Changes to a nanobody against a Psychroflexus NusG-like protein

The target was the NusG-like N-terminal domain-containing protein from a Psychroflexus species.

Target sequence: MKKILNLKVFWYALHTNSRAEKQVHERLQKQGYESFLPLMTTIKQWSDRKKKVVAPLISSFVFLQATPKDLLAVVKTQGVVGVFKAFRQTRHCSRR

Starting nanobody: QVQLQESGGGLVQAGGSLRLSCAASGSISSILLYGWYRQAPGKEREFVAAILDDGYTFYADSVKGRFTISRDNAKNTVYLQMNSLKPEDTAVYYCAVFDGGGGPRFYWGQGTQVTVSS

Predicted complex (target, then binder):
Amino acid sequence: MKKILNLKVFWYALHTNSRAEKQVHERLQKQGYESFLPLMTTIKQWSDRKKKVVAPLISSFVFLQATPKDLLAVVKTQGVVGVFKAFRQTRHCSRR
Amino acid sequence: QVQLQESGGGLVQAGGSLRLSCAASGSISSILLYGWYRQAPGKEREFVAAILDDGYTFYADSVKGRFTISRDNAKNTVYLQMNSLKPEDTAVYYCAVFDGGGGPRFYWGQGTQVTVSS
Repeated sequence: MKKILNLKVFWYALHTNSRAEKQVHERLQKQGYESFLPLMTTIKQWSDRKKKVVAPLISSFVFLQATPKDLLAVVKTQGVVGVFKAFRQTRHCSRR
Repeated sequence: QVQLQESGGGLVQAGGSLRLSCAASGSISSILLYGWYRQAPGKEREFVAAILDDGYTFYADSVKGRFTISRDNAKNTVYLQMNSLKPEDTAVYYCAVFDGGGGPRFYWGQGTQVTVSS
């Protein structure tokens, strides 16, 4: 039973060091994991020009889809503090 | 697709209270979290509060102890109870959801104006 569970993917919220969210996201992607960092892009007037400002929607968190086995490697990634929570897999599985 | 309908904004005096609501509809069975964000004039949009699918909550430091996020699963609605309002809470408040189904995405509401007069 538990061996089969290690093959299923789940969403996790990872707690990261402050201001390390983008680097953690990039490191996880480079390691081949499906990570998600929701960002908010705002165009601001900065002096005489406009600038895009991009920031995490939720500070210090990156979302990861992985197997429980993957977490051993994931938690060693620079900037990852730990696994905050595992989300239950939802019934709605459509990948639209 | 997720549709979000916000309500409850308005004008209130400092020290007062408002309750914002955000009703979610559409493909909502895979929502992992609901959140509230706000944007004041001339400022960046900022995080206010979030509630996860298991009821765990997060708050920005500036609103801790004054604001409470809650969820009514039967109505697919999230609430933001805002107490002890201050003029600096004046902003457009946005509901947002993180959907983990069909590829990860955030969906946003249109926003509701909250104005706190001194």

All structures and effects on binding here were computed rather than measured, so they may be mistaken.

Trial 1 made S29A in CDR1, removing a hydroxyl from a nanobody that had no reliable placement on the target. It ranked about the same, and the starting sequence remained the working design. The variant could not be placed either, leaving no contacts to interpret.

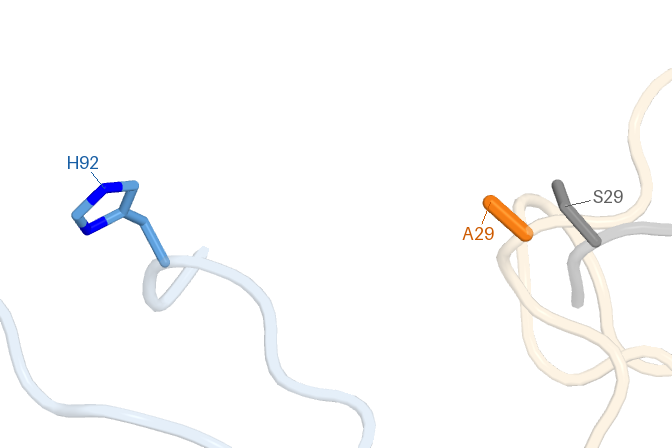
S29A with target H92, showing the old side chain in gray, the new one in orange and the target residue in blue. These views use one predicted model apiece and draw its polar contacts as dashes; the text goes by what most predictions agree on, which may be fewer bonds.

Trial 2 tried F98L, exchanging a CDR3 ring with no established partners for a smaller aliphatic group. The ranking hardly moved, and the change was dropped. The binding mode was still unresolved.

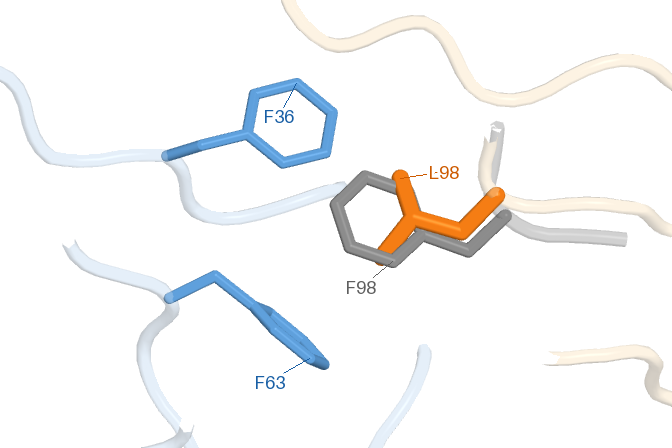
F98L with target F36 and F63.

Trial 3 was S30H/G100Y, which put rings at two small positions in CDR1 and CDR3, neither with known contacts. The pair ranked worse and was set aside. With no dependable pose, the loss could not be traced to either change.

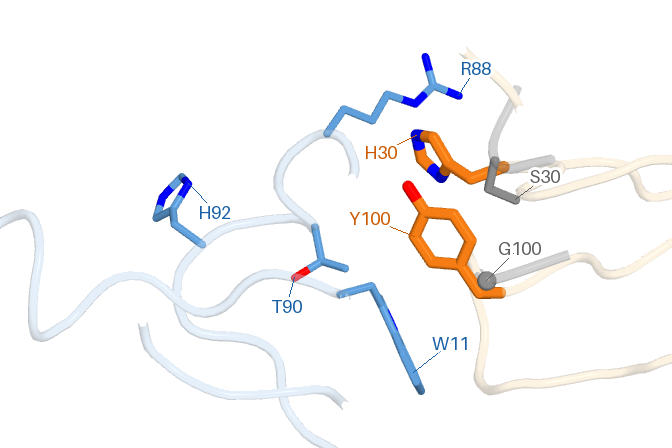
S30H/G100Y with target W11, R88, T90 and H92.

Trial 4 made F106E, turning a CDR3 phenylalanine of uncertain placement into an acid. It was inferior by the score, so phenylalanine stayed. The model again settled on no pose that could explain why.

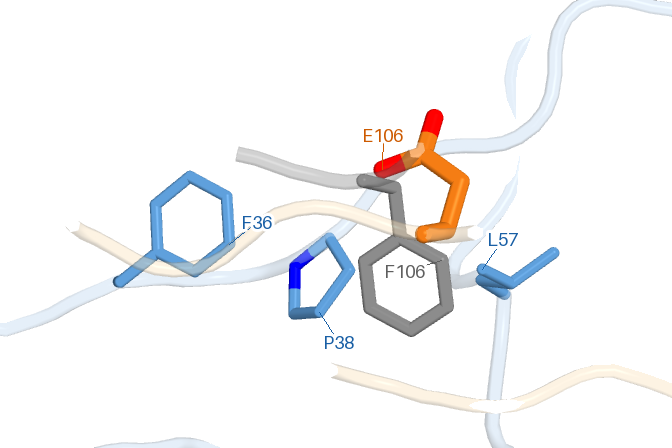
F106E with target F36, P38 and L57.

Trial 5 tried L52F in CDR2, where the leucine had no assignable contacts. The modelled interface improved, and this became the working design. The nanobody now had a defined pose, with F52 against target K85 and F87. A broad, flat ring probably covered the lysine's hydrocarbon stem and the neighboring aromatic better than leucine could.

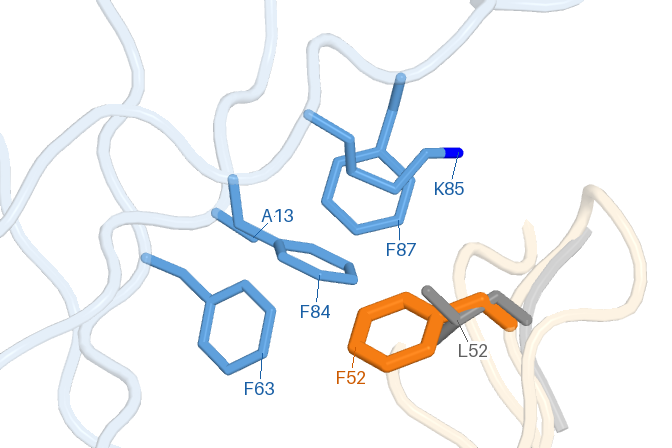
L52F with target A13, F63, F84, K85 and F87.

Trial 6 made F106N, putting a small amide in place of a ring that rested on target P38 and L57. It ranked far worse and was not kept. The pose became uncertain, suggesting that this version of CDR3 depended on the ring's hydrophobic contact.

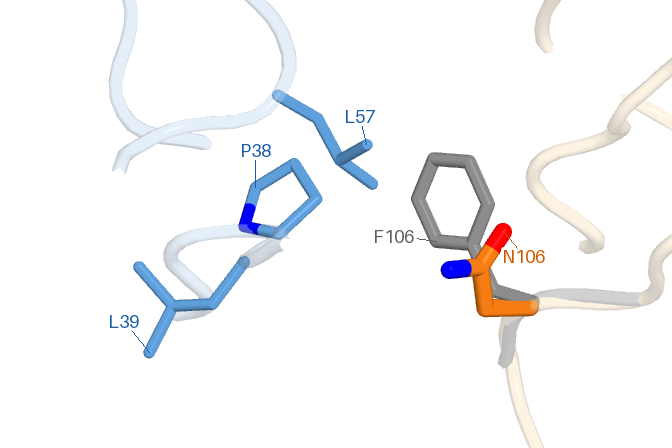
F106N laid onto the earlier design's pose, with target P38, L39 and L57.

Trial 7 combined S29Y/F52H. Binder S29 had no consistent partner, while F52 lay against target K85 and F87. The pair was predicted to impair binding severely and was discarded. No reliable placement survived. The smaller, more polar histidine may have been a poor substitute for phenylalanine, though the bulky tyrosine could also have contributed.

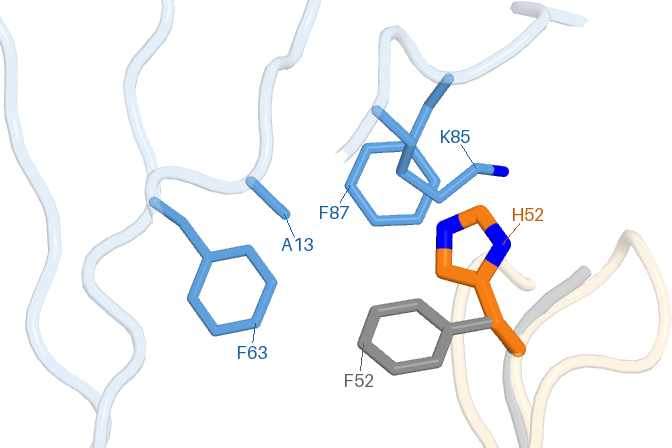
F52H laid onto the earlier design's pose, with target A13, F63, K85 and F87.

Trial 8 was F58P/F98N. In CDR2, F58 touched target F61, and in CDR3, F98 met target W11 and F63. The modelled interface deteriorated sharply, and both phenylalanines stayed. The variant had no settled pose, plausibly because it gave up aromatic packing in both loops, with proline perhaps distorting the backbone too.

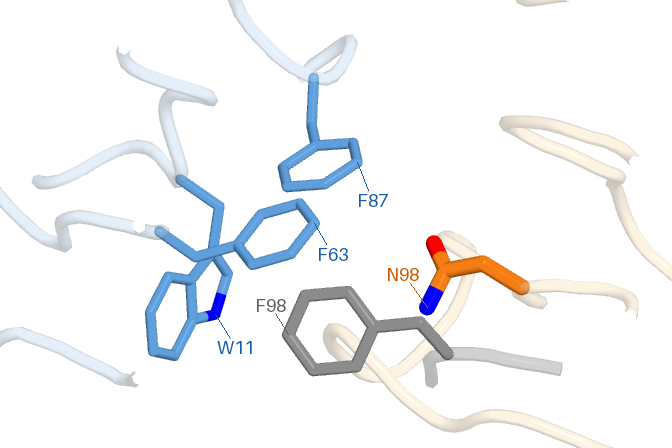
F98N with target W11, F63 and F87.

Trial 9 paired G103S/F106N in CDR3. Binder G103 made no lasting contact, and F106 sat on target P38 and L57. The variant ranked far better, and both changes joined L52F in the working design. N106 hydrogen-bonded to the backbone of target L39, while S103 still had no regular partner. Elsewhere, binder R45 gained a backbone hydrogen bond to target T42, binder F98 reached target P38, and binder W108 met target M40.

F106N alone had ranked far worse on the same background in trial 6, so the serine made the difference. It may have restricted the glycine-rich loop to a shape that let the amide reach the target backbone. G103S was never tested alone, however, so the gain belonged to the combination.

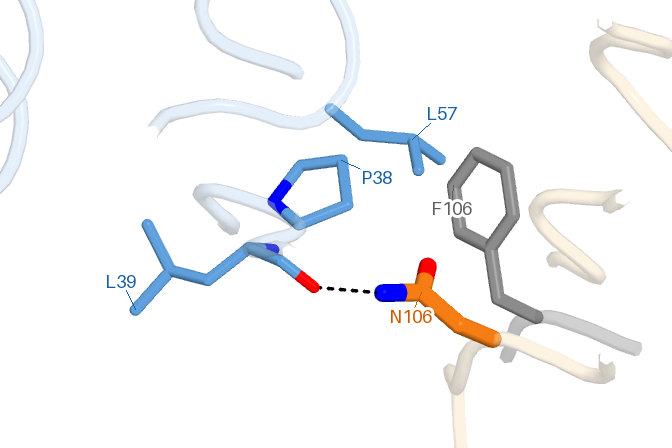
F106N with target P38, L39 and L57.

Trial 10 tried L33W/F52V. L33 in CDR1 touched target I58, and binder F52 now lay among target F63, F84, K85 and F87. The result was far inferior by the score and was dropped. It could not be placed reliably. Valine was probably too short to fill the ring's site, and tryptophan may have crowded the leucine's, but the effects were not separated.

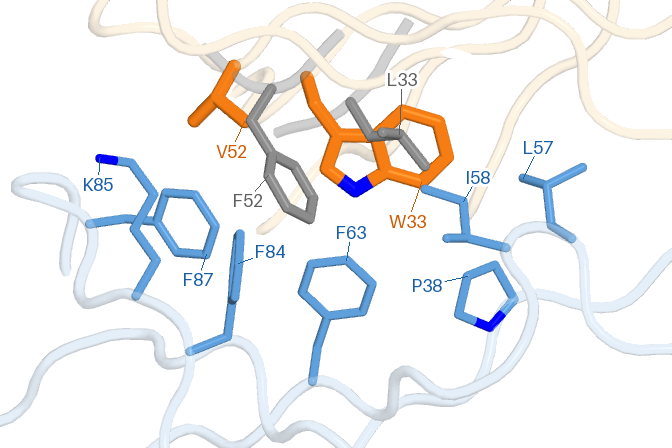
L33W/F52V with target P38, L57, I58, F63, F84, K85 and F87.

Trial 11 made F58Y/P104A. Binder F58 contacted target I58, F61 and F84, while P104 in CDR3 leaned on target W11 and F36. The pair ranked worse, leaving the working design unchanged. Y58 kept target I58 and F61 but lost F84, and A104 retained the proline's partners. Binder L33 shifted from target I58 to F63, and binder R45 lost its backbone hydrogen bond to target T42. Either the added hydroxyl or a looser CDR3 might have altered how the nanobody sat.

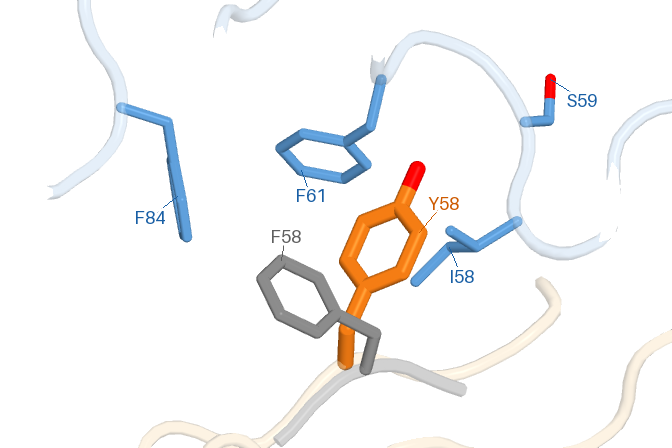
F58Y with target I58, S59, F61 and F84.

Trial 12 was F52Y/N106W. Binder F52 was surrounded by target F63, F84, K85 and F87, and binder N106 bonded to the backbone of target L39. Predicted binding was greatly impaired, and neither change was kept. The pose was no longer defined. Burying a hydroxyl among hydrophobic groups can be costly, and tryptophan was unlikely to reproduce the small amide's hydrogen-bond geometry, so either could have been responsible.

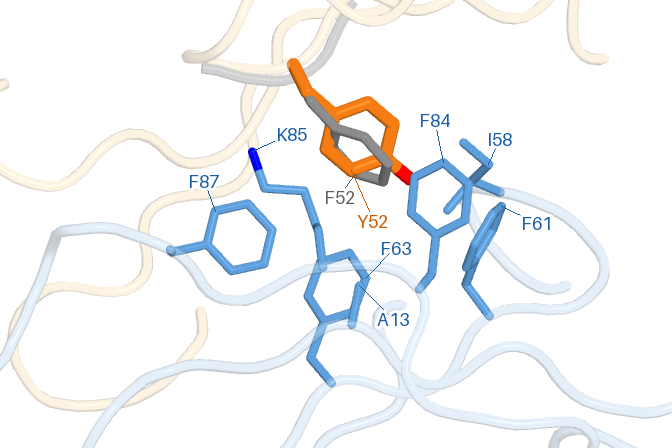
F52Y laid onto the earlier design's pose, with target A13, I58, F61, F63, F84, K85 and F87.

Trial 13 changed CDR1 with S29D/L32I. S29 made a backbone hydrogen bond to target Q89, and binder L32 nestled against target W11, F87 and Q89. The modelled interface deteriorated greatly, and the pair was rejected. D29 had no persistent contact, while I32 kept target W11 and F87 but lost Q89. These modest losses did not fully explain so large a drop. The new charge, or isoleucine's branching next to the backbone, may have disturbed the loop.

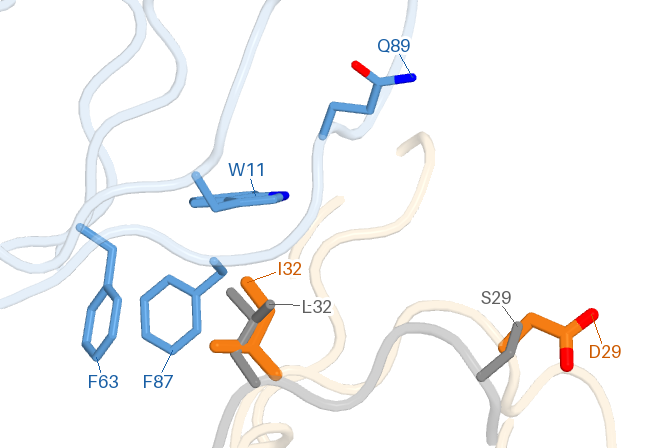
S29D/L32I with target W11, F63, F87 and Q89.

Trial 14 spanned all three loops with I31S/F58V/F98V. Binder I31 grazed target Q89, binder F58 touched target I58, F61 and F84, and binder F98 touched target W11, P38 and F63. The variant ranked about level with the working design and did not replace it. S31 and V58 made no stable contacts, while V98 sat against target F36 and P38. Binder L33 moved from target I58 to F63, and binder S29 lost its bond to target Q89. Hydrophobic repacking may have offset the missing rings, neither of which was indispensable in this combination.

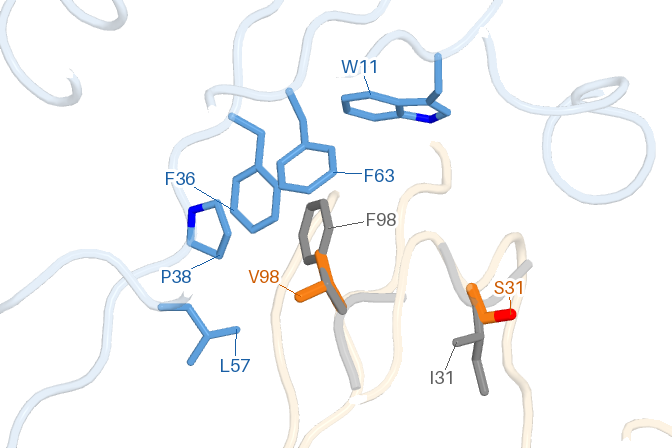
I31S/F98V with target W11, F36, P38, L57 and F63.

Trial 15 tried S29P, at the CDR1 serine with the backbone hydrogen bond to target Q89. Predicted binding was essentially unchanged, and serine stayed. Proline only brushed that glutamine, so the bond appeared to matter little. That also made its loss an unlikely explanation for trial 13.

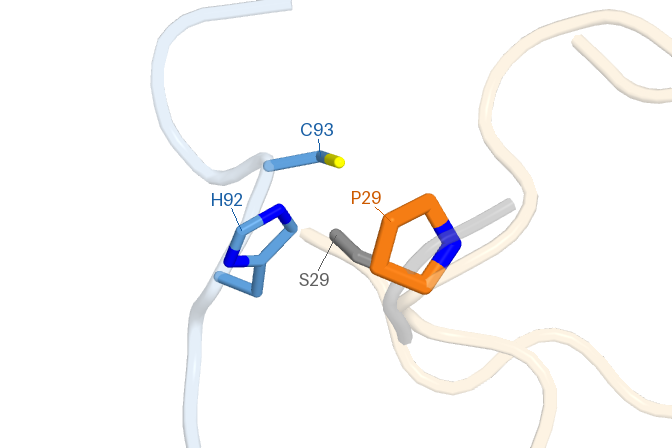
S29P with target H92 and C93.

Trial 16 made P104G, at the CDR3 proline resting on target W11 and F36. It ranked far worse and was discarded. The nanobody lost its defined placement. Glycine removed both a nonpolar surface for the aromatic rings and a restraint on the loop. Alanine offered a little of each, which could explain the milder loss in trial 11.

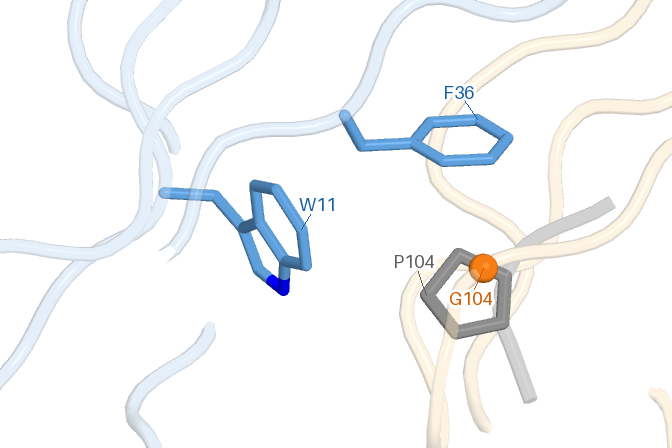
P104G with target W11 and F36.

Trial 17 combined S30G/D54G/D99S. S30 in CDR1 skimmed target Q89, D54 in CDR2 lay against target K85 and formed a salt bridge with it, and D99 in CDR3 had no regular partner. The variant was superior by the score, and all three changes entered the working design.

G30 and S99 made no lasting contacts, and G54 only grazed target K85. Binder D53 exchanged its own salt bridge to that lysine for a backbone hydrogen bond, and binder Y56 settled against the same lysine. Binder L33 gained target F63, while binder G100 lost a backbone hydrogen bond to target W11. Glycine may have let CDR2 turn more snugly around the lysine, outweighing salt bridges that are often weak when exposed to water. No variant isolated that change, though.

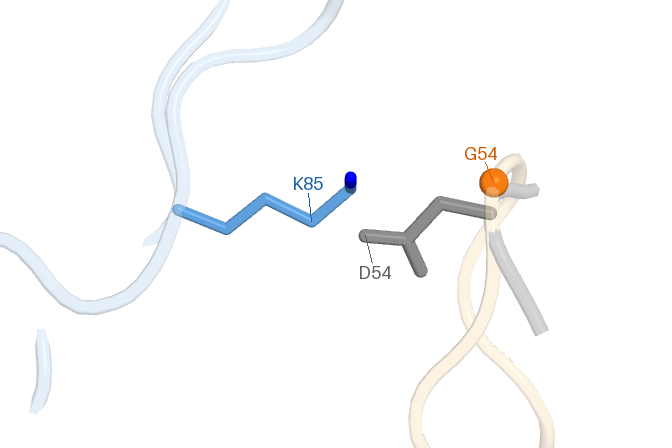
D54G with target K85.

Trial 18 was F52I/F98Y/G100P. Binder F52 by now contacted target A13, I58, F61, F63, F84, K85 and F87. Binder F98 met target W11, P38 and F63, and binder G100 lightly touched target W11. The modelled interface deteriorated severely, and the set was dropped. No trustworthy pose remained. Losing the well-enclosed ring at 52 was a plausible cause, although the hydroxyl at 98 or the rigid proline at 100 could have added to it.

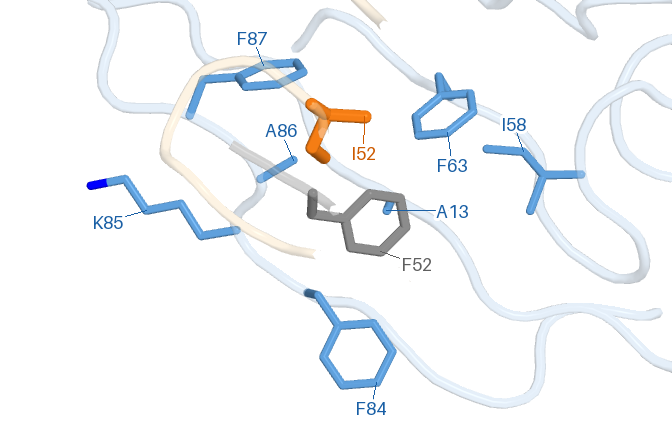
F52I with target A13, I58, F63, F84, K85, A86 and F87.

Trial 19 tried S99D/G102R, at two CDR3 positions with no consistent target contact. It ranked far worse, and the working design stood. Neither new side chain found a regular partner. Binder D53 lost its backbone hydrogen bond to target K85 and instead engaged target R88, through a salt bridge and a hydrogen bond to its backbone. Binder R71 also came close to that arginine, and binder R45 lost its packing against target T42. The damage therefore looked indirect, perhaps a rearrangement that brought like charges together, and could not be assigned to either change.

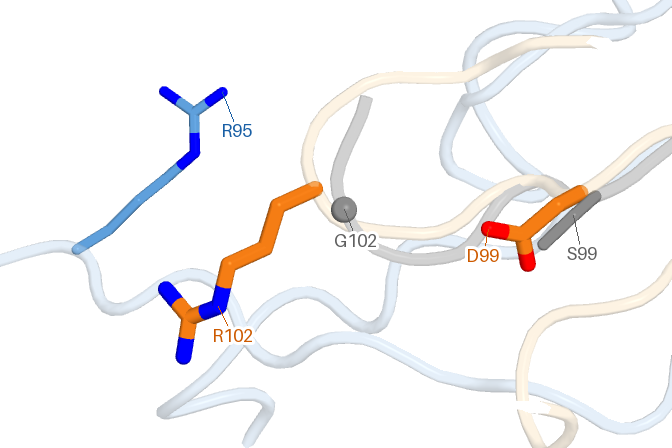
S99D/G102R with target R95.

The best design overall came from trial 17 and carried S30G/L52F/D54G/D99S/G103S/F106N. It ranked far better than the start and had a confidently predicted interface.

Final sequence: QVQLQESGGGLVQAGGSLRLSCAASGSISGILLYGWYRQAPGKEREFVAAIFDGGYTFYADSVKGRFTISRDNAKNTVYLQMNSLKPEDTAVYYCAVFSGGGSPRNYWGQGTQVTVSS

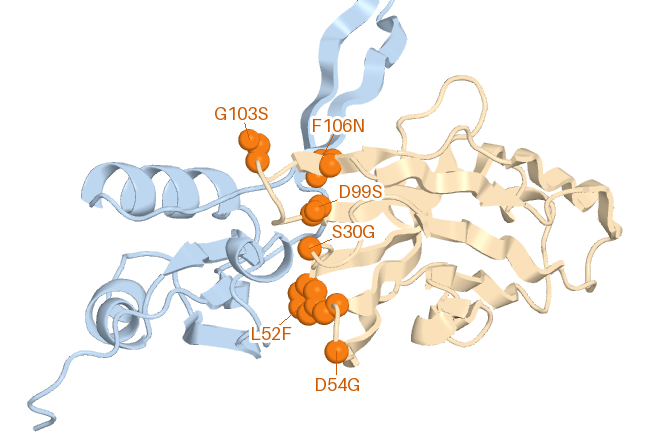
The whole final complex, with the target in pale blue, the binder in pale orange and the side chains that differ from the start as orange spheres.

The predictions favored a binder that covered this target's aromatic and aliphatic surface, centered on phenylalanine at binder position 52. That ring sat among target I58, F61, F63, F84, K85 and F87, and it outranked leucine in a direct comparison. Variants with histidine, valine, tyrosine or isoleucine there all ranked far worse, though each carried other changes. Binder L32 and L33 extended the nonpolar surface over target W11, L57, I58 and F63. Phenylalanines at binder 58 and 98 added packing, but valines were tolerated there in one combination.

In CDR3, the predictions favored proline at 104 against target W11 and F36, and asparagine at 106 bonding to the backbone of target L39, provided serine accompanied it at 103. The framework also took part in the final model, although it was never varied: binder Y37 and W108 covered target M40 and L57, and binder E44 formed a salt bridge with target K44. Small, uncharged residues at binder 30, 54 and 99 were favored as a set, even at the cost of salt bridges to target K85.

The clearest things to avoid, by these predictions, were glycine at binder 104 and asparagine at 106 with glycine still at 103. The charge-adding pairs S29D/L32I and S99D/G102R were also strongly disfavored, and the latter suggested that loop positions with no direct target contact could still shape the interface.